Q: What surface of the target does the binder cover?

A: The nanobody lies across a helix and the neighboring strands of a DUF503 domain-containing protein from Myxococcia, a surface mixing hydrophobic and charged side chains. Every structure and binding effect here is computed, not measured.

Q: Here is the target: MVVGVVKLRFALPGCASLKDKRRALRSLLDRARSRFTVAVGEVGALEDPASAELGLATVGNDRRVVNAALDQVVSFLDSGGEAVLTERTLEILNL

And here is the starting nanobody: QVQLVESGGGLVQAGGSLRLSCAASGIDFSIYSLAWYRQDPGKQRALVARIGLGGGTYYDDSVKGRFTISRDNAKNTVHLQMNSLKPEDTAVYYCNARRLLYIGDYWGQGTQVTVSS

Structure prediction before any mutation:
Amino acid sequence: MVVGVVKLRFALPGCASLKDKRRALRSLLDRARSRFTVAVGEVGALEDPASAELGLATVGNDRRVVNAALDQVVSFLDSGGEAVLTERTLEILNL
Amino acid sequence: QVQLVESGGGLVQAGGSLRLSCAASGIDFSIYSLAWYRQDPGKQRALVARIGLGGGTYYDDSVKGRFTISRDNAKNTVHLQMNSLKPEDTAVYYCNARRLLYIGDYWGQGTQVTVSS
């Protein structure tokens, strides 16, 4: 069994307040969940209006397939223009 | 074979401007996160600016309001407009292309920027 886990940090250049961030992030995550079978959520930087820490996870039987699946989700998150990926930490675990 | 080629560096007086350009062959920039990094002697490369797949931008605090990153996917290029240059901006600047979770970045050869006081 292969488990992919990634922690991502996004800059949110259009957000000036936590209210702006929460609205933008809710919209982004809802769209991601509707398009992909993936566990995704905000996991840090909760009080920073200019950034968000997101966690992603998925499972499969091949490391390359799991990496490609997570990369598609991350590419989608970065493609809308409202969020810019600045950091990432990927772990692919063989269990 | 992937190649990133930087241009536009050089010597400029403080308060001046430069426009760095990076052209790629062997990859399609449209699916890459693009960035400019700088390197000071004896230090690791530091992120200056990044532009995401959707055109969102991030800047280091030291360059906000002075530098502008832009991409032209049709021409397979990324640019850094550097205005109001300071002697502290003196460094080697590198073009970077990153597939978000894929192993390995692509890097240019670097272009020297020197700002005289």

Numbering is sequential along each chain, and mutations are always in the binder. What does R99Q do?

A: It is predicted to bind far worse. Arg99 in CDR3 forms a salt bridge with the target's Asp71. Neutral glutamine cannot replace that charge pairing, which may be why no reliable complex emerges.

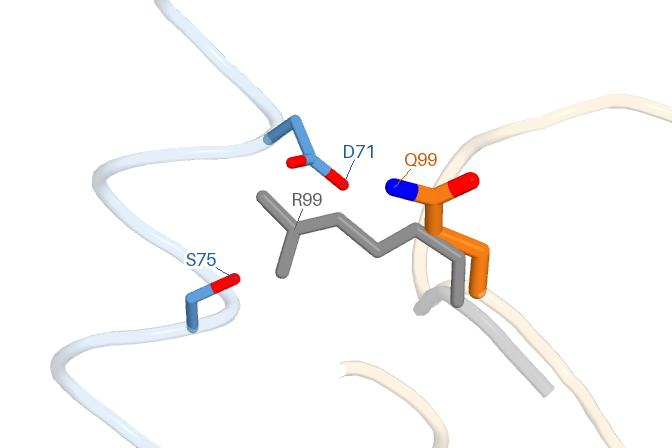
R99Q near Asp71 and Ser75, with the old side chain gray, the new one orange and target residues blue. In every panel, a dashed line is a polar contact in that particular model; the text follows the consensus of the predictions, so the two can differ.

Q: What about L53V?

A: The calculation strongly disfavors it. Leu53 in CDR2 rests against the target's Ser75, Asp78 and Ser79, and its backbone hydrogen-bonds to Asp78. Valine gives no dependable placement, perhaps because it is too short to span that patch.

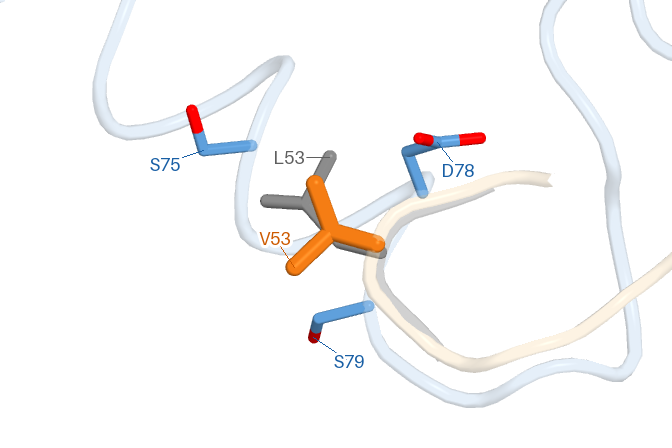
L53V beside the target's Ser75, Asp78 and Ser79.

Q: And Y58E?

A: Predicted binding is much worse. Tyr58 in CDR2 covers the target's Ala11 and Thr86. Glutamate leaves the binding position uncertain, and a charge against Ala11's methyl group is plausibly costly.

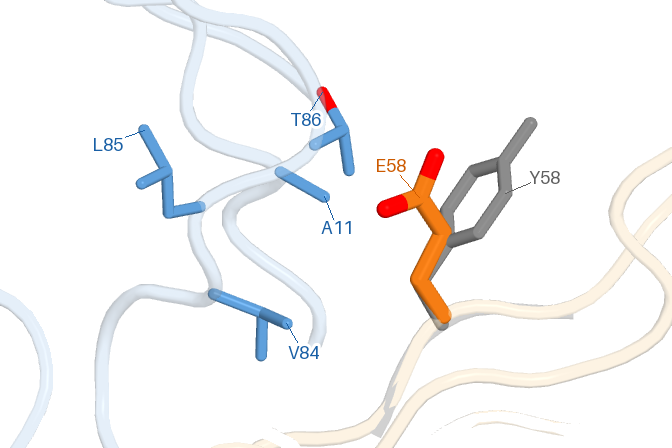
Y58E, overlaid on the earlier pose, near the target's Ala11 and Thr86.

Q: How does L53A fare?

A: It is heavily disfavored, with no convincing complex. Alanine offers even less than valine to the target's Ser75, Asp78 and Ser79, suggesting that leucine's reach matters.

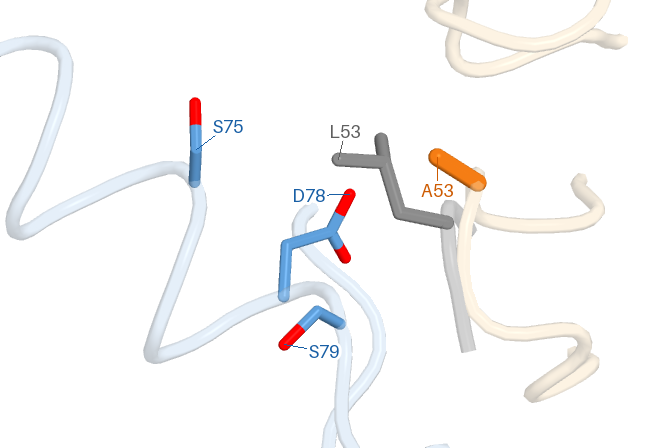
L53A with the target's Ser75, Asp78 and Ser79.

Q: What happens with Y58L?

A: This design is predicted to bind better and becomes the working design. Leu58 keeps the contact with the target's Ala11 but gives up Thr86. A compact hydrophobic group may suit Ala11, though the contacts alone do not explain the gain.

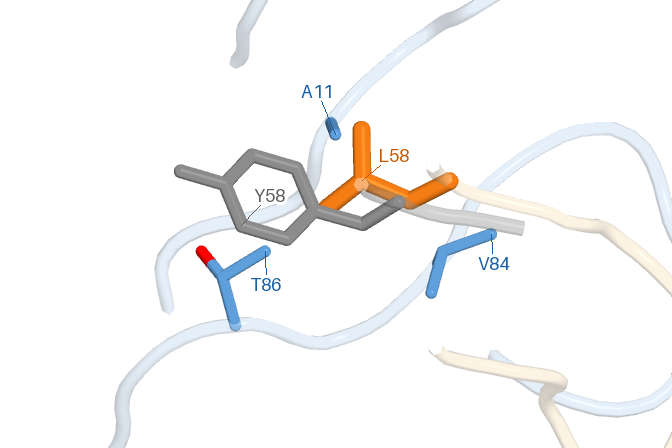
Y58L near the target's Ala11, Val84 and Thr86.

Q: What does T57Y do?

A: The calculation disfavors it. Threonine and tyrosine at this CDR2 position both only graze the target's Pro13 and Val84, so the ring adds no real packing. Why it does harm is unclear.

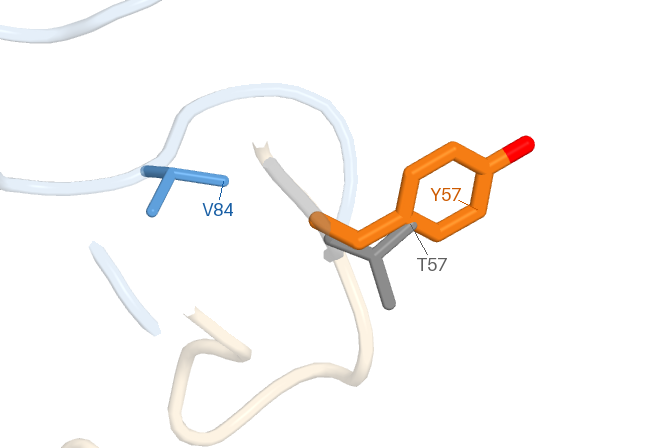
T57Y beside the target's Val84.

Q: And R50E?

A: It is predicted to bind much worse. Arg50 in CDR2 lies against the target's Val84. Glutamate shortens the side chain and reverses its charge, and either could explain the failure to settle on the target.

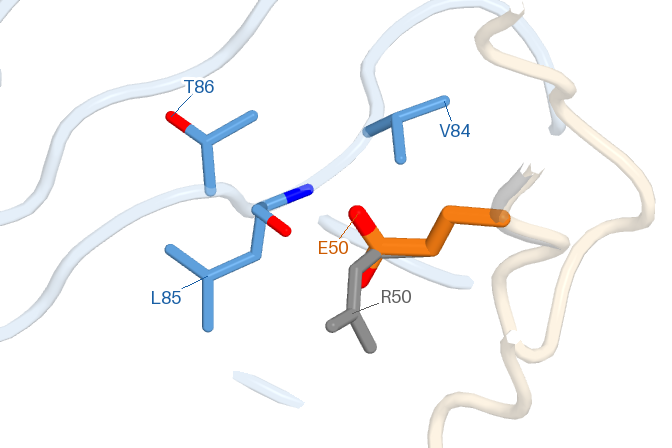
R50E, overlaid on the earlier pose, near the target's Val84, Leu85 and Thr86.

Q: What about L53F, L100P and I103A together?

A: They are strongly disfavored, yielding no trustworthy pose. Leu53 had packed against the target's Ser75 and Asp78; in CDR3, Leu100 had met Val74 and the backbone of Ile103 had bonded to Arg88. Phenylalanine might crowd the helix or proline distort the loop, but no single mutation can be blamed.

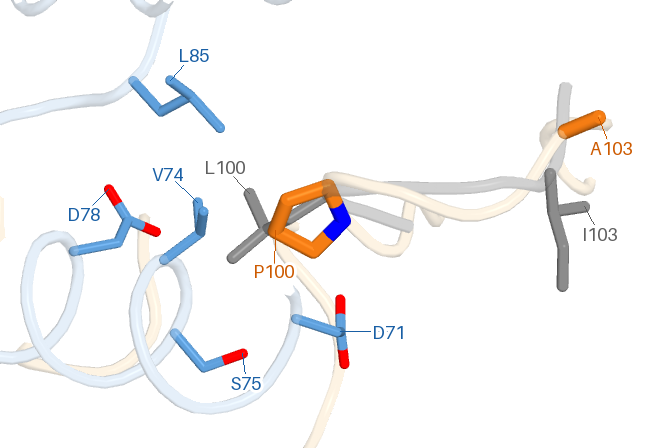
L100P and I103A, with the target's Asp71, Val74, Ser75, Asp78 and Leu85.

Q: And I103G?

A: The calculation favors it, and it joins Y58L in the working design. Position 103 loses its backbone hydrogen bond to the target's Arg88. The binder's Leu101 now makes such a bond instead and gains packing against the target's Val6 and Leu90. Glycine's flexibility may let CDR3 settle differently.

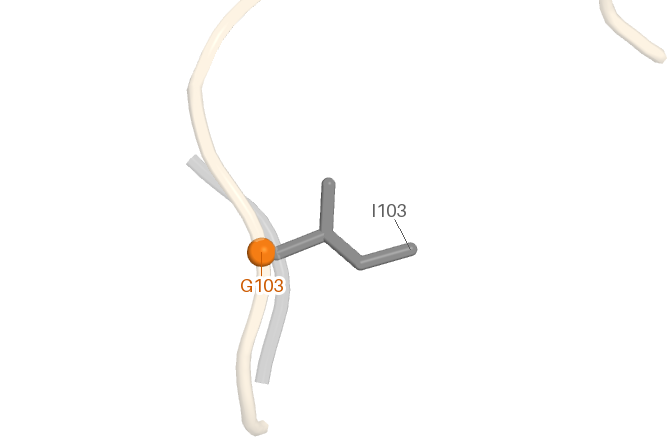
I103G, with no target residue close enough to be drawn.

Q: How do G54Q, L100F and L101N fare together?

A: Predicted binding is far worse, with no secure placement. Gly54 had bonded backbone to backbone with the target's Asp78. Leu100 had covered the target's Val74, Ser75, Asp78 and Leu85, while Leu101 met Val6, Leu70, Asp71 and Leu90. Polar asparagine seems ill suited to that largely hydrophobic patch, but any of the mutations could be responsible.

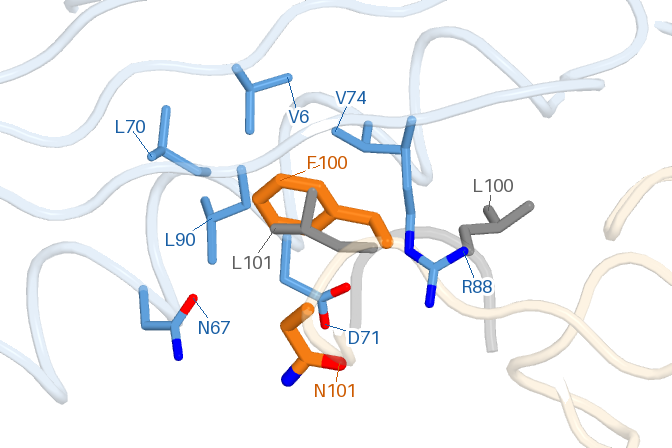
L100F and L101N near the target's Val6, Leu70, Asp71, Val74 and Leu90.

Q: What does L101Y do?

A: It is strongly disfavored. Leu101 nestles among the target's Val6, Leu70, Asp71 and Leu90, whereas tyrosine yields no reliable complex. The larger ring may be hard to accommodate in this version of the loop.

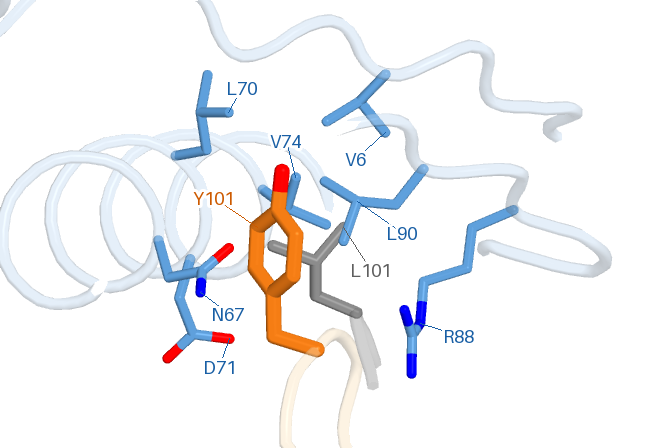
L101Y among the target's Val6, Asn67, Leu70, Asp71 and Leu90.

Q: And R98S?

A: This design is predicted to bind far worse. Arg98 in CDR3 sits near the target's Arg88, so serine might seem to relieve repulsion, yet the pose becomes uncertain. The contacts do not explain this; arginine may help shape the loop.

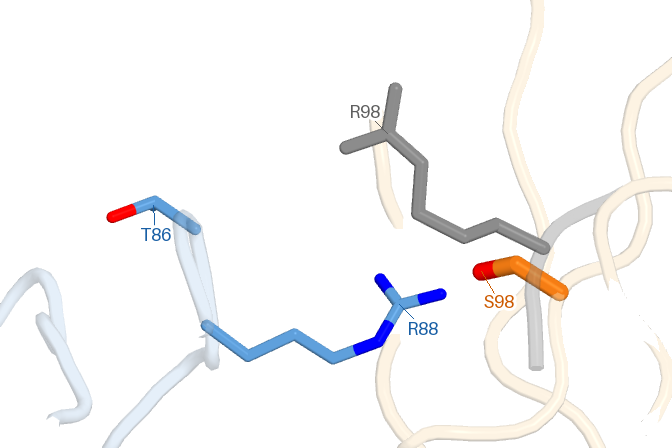
R98S near the target's Thr86 and Arg88.

Q: What about G56D?

A: The calculation weighs heavily against it and finds no dependable pose. Gly56 in CDR2 only brushes the target's Gly81 and Val84. Aspartate may strain the turn or be repelled by the target's nearby Asp78 and Glu82.

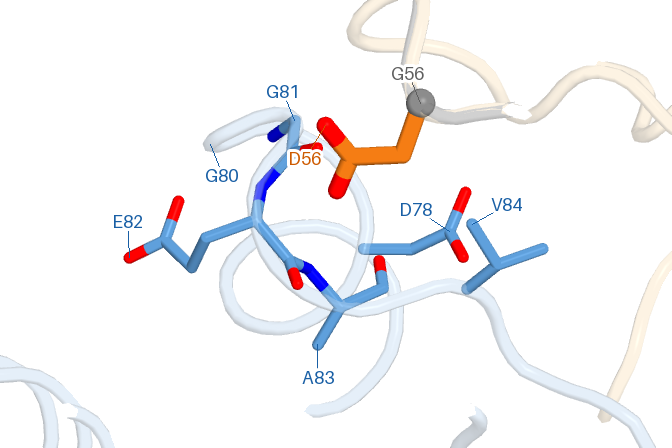
G56D, overlaid on the earlier pose, near the target's Asp78, Gly81, Glu82 and Val84.

Q: What comes of I31L, L34M and L101I together?

A: Predicted binding is about the same, so the working design stands. Neither CDR1 position, 31 or 34, touches the target steadily before or after. Ile101 keeps the target's Val6 and Asp71, trades Leu70 and Leu90 for Val74, and loses the backbone bond to Arg88. Gly54's bond to the target's Asp78 also goes.

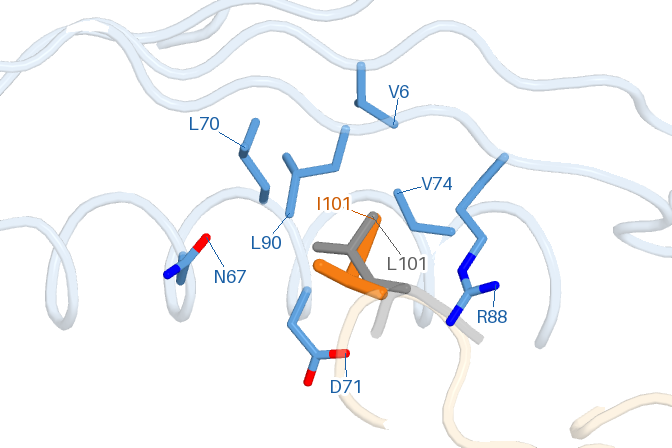
L101I among the target's Val6, Leu70, Asp71, Val74 and Leu90.

Q: And G52K?

A: It is predicted to bind much worse. Gly52 in CDR2 lightly touches the target's Asp78 and Val84. Lysine could in principle pair with that aspartate, but no convincing complex forms, perhaps for lack of room.

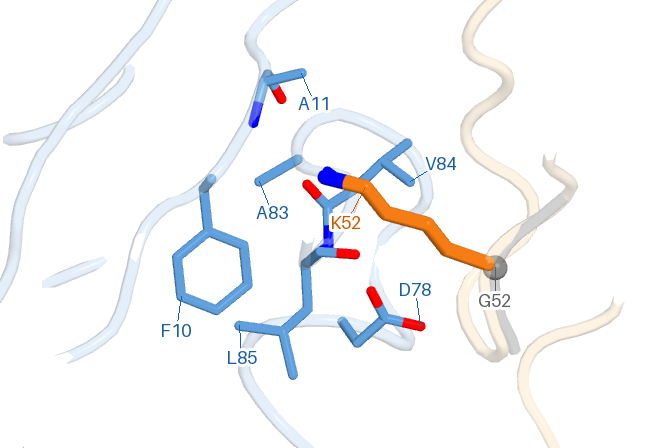
G52K, overlaid on the earlier pose, near the target's Ala11, Asp78 and Val84.

Q: How does L101T fare?

A: The calculation strongly disfavors it. Thr101 hydrogen-bonds to the target's Asp71 and touches Val74, and the binder's Arg98 gains a bond to the target's Thr86 backbone. However, position 101 loses Val6, Leu70, Leu90 and its backbone bond to Arg88. The new polar bonds apparently cannot replace that hydrophobic cover.

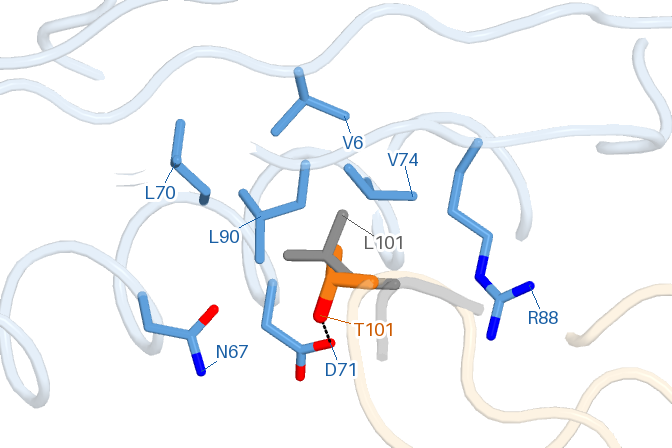
L101T near the target's Val6, Leu70, Asp71, Val74 and Leu90.

Q: What about Y32N, L101Y and G104S together?

A: This combination is predicted to bind better and becomes the working design. Tyr101 hydrogen-bonds to the target's Asn67 and packs against it and Val74. It keeps Leu70, Asp71, Leu90 and the backbone bond to Arg88, but leaves Val6. The binder's Tyr102 also gains a backbone bond to Arg88, while Leu100 loses the target's Ser75.

Positions 32 and 104 make no lasting target contact before or after. Since L101Y alone is strongly disfavored, one or both companions may help the loop accommodate the ring.

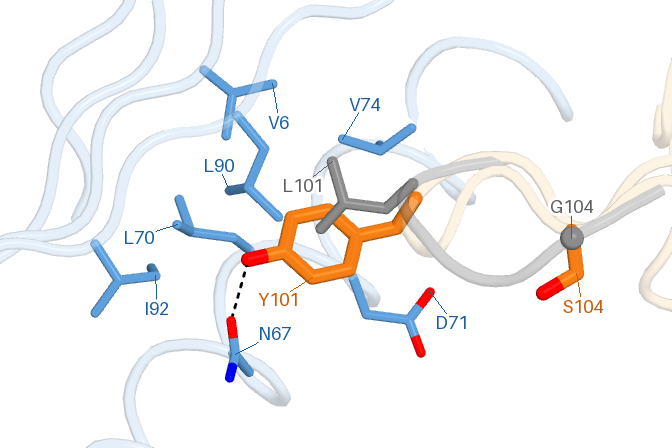
L101Y and G104S, with the target's Asn67, Leu70, Asp71, Val74 and Leu90.

Q: And L34M?

A: Predicted binding is far worse, with no reliable pose. Leu34 has no steady target contact, so the interface offers no explanation. Methionine is tolerated alongside I31L and L101I in the earlier design, so its effect seems to depend on context.

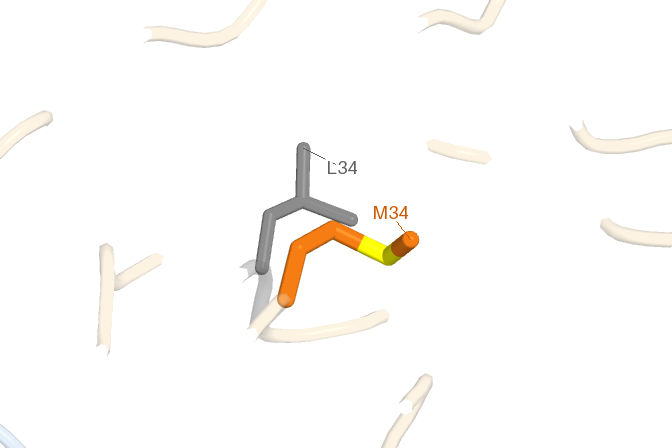
L34M, with no target residue close enough to be drawn.

Q: What do G56M, Y101T and Y102I do together?

A: They are heavily disfavored, and the complex becomes uncertain. Gly56 had skimmed the target's Gly81 and Val84. Tyr101 had reached Asn67 and the hydrophobic patch, and Tyr102 had rested on Asp71, both bonding to Arg88 through their backbones. The result fits the earlier setbacks with G56D and L101T, but isolates no cause.

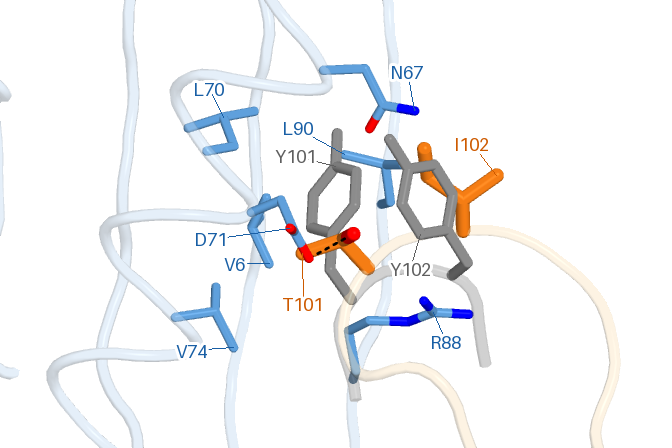
Y101T and Y102I near the target's Asn67, Leu70, Asp71, Arg88 and Leu90.

Q: Which design is best overall?

A: The one carrying Y32N, Y58L, L101Y, I103G and G104S. It is predicted to bind far better than the start, with a confidently modelled interface.

Its sequence is: QVQLVESGGGLVQAGGSLRLSCAASGIDFSINSLAWYRQDPGKQRALVARIGLGGGTLYDDSVKGRFTISRDNAKNTVHLQMNSLKPEDTAVYYCNARRLYYGSDYWGQGTQVTVSS

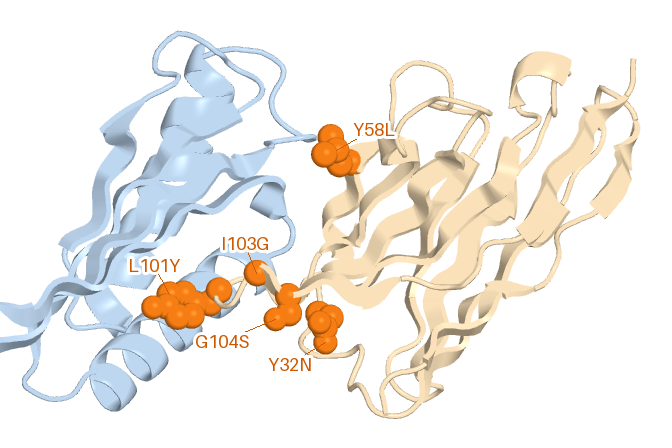
The final complex, with the target pale blue, the binder pale orange and side chains that differ from the start as orange spheres.

Q: What does this target want from a binder?

A: In CDR3, the predictions favor Arg99 paired with the target's Asp71, Leu100 over Val74 and Leu85, and backbone bonds to Arg88. Position 101 needs a sizable, largely hydrophobic side chain near the target's Leu70 and Val74. Tyrosine also reaches Asn67, but is favored only alongside Y32N and G104S. Glycine is preferred to isoleucine at 103.

In CDR2, they favor Leu53 against the target's helix, Gly54's backbone bonded to Asp78, Arg50 on Val84 and Leu58 on Ala11.

The calculations argue against shortening Leu53, removing the arginines at 50, 98 or 99, and putting glutamate at 58, tyrosine at 57 or a small polar residue at 101. They also favor keeping Gly52, Gly56 and Leu34, although these touch the target little or not at all.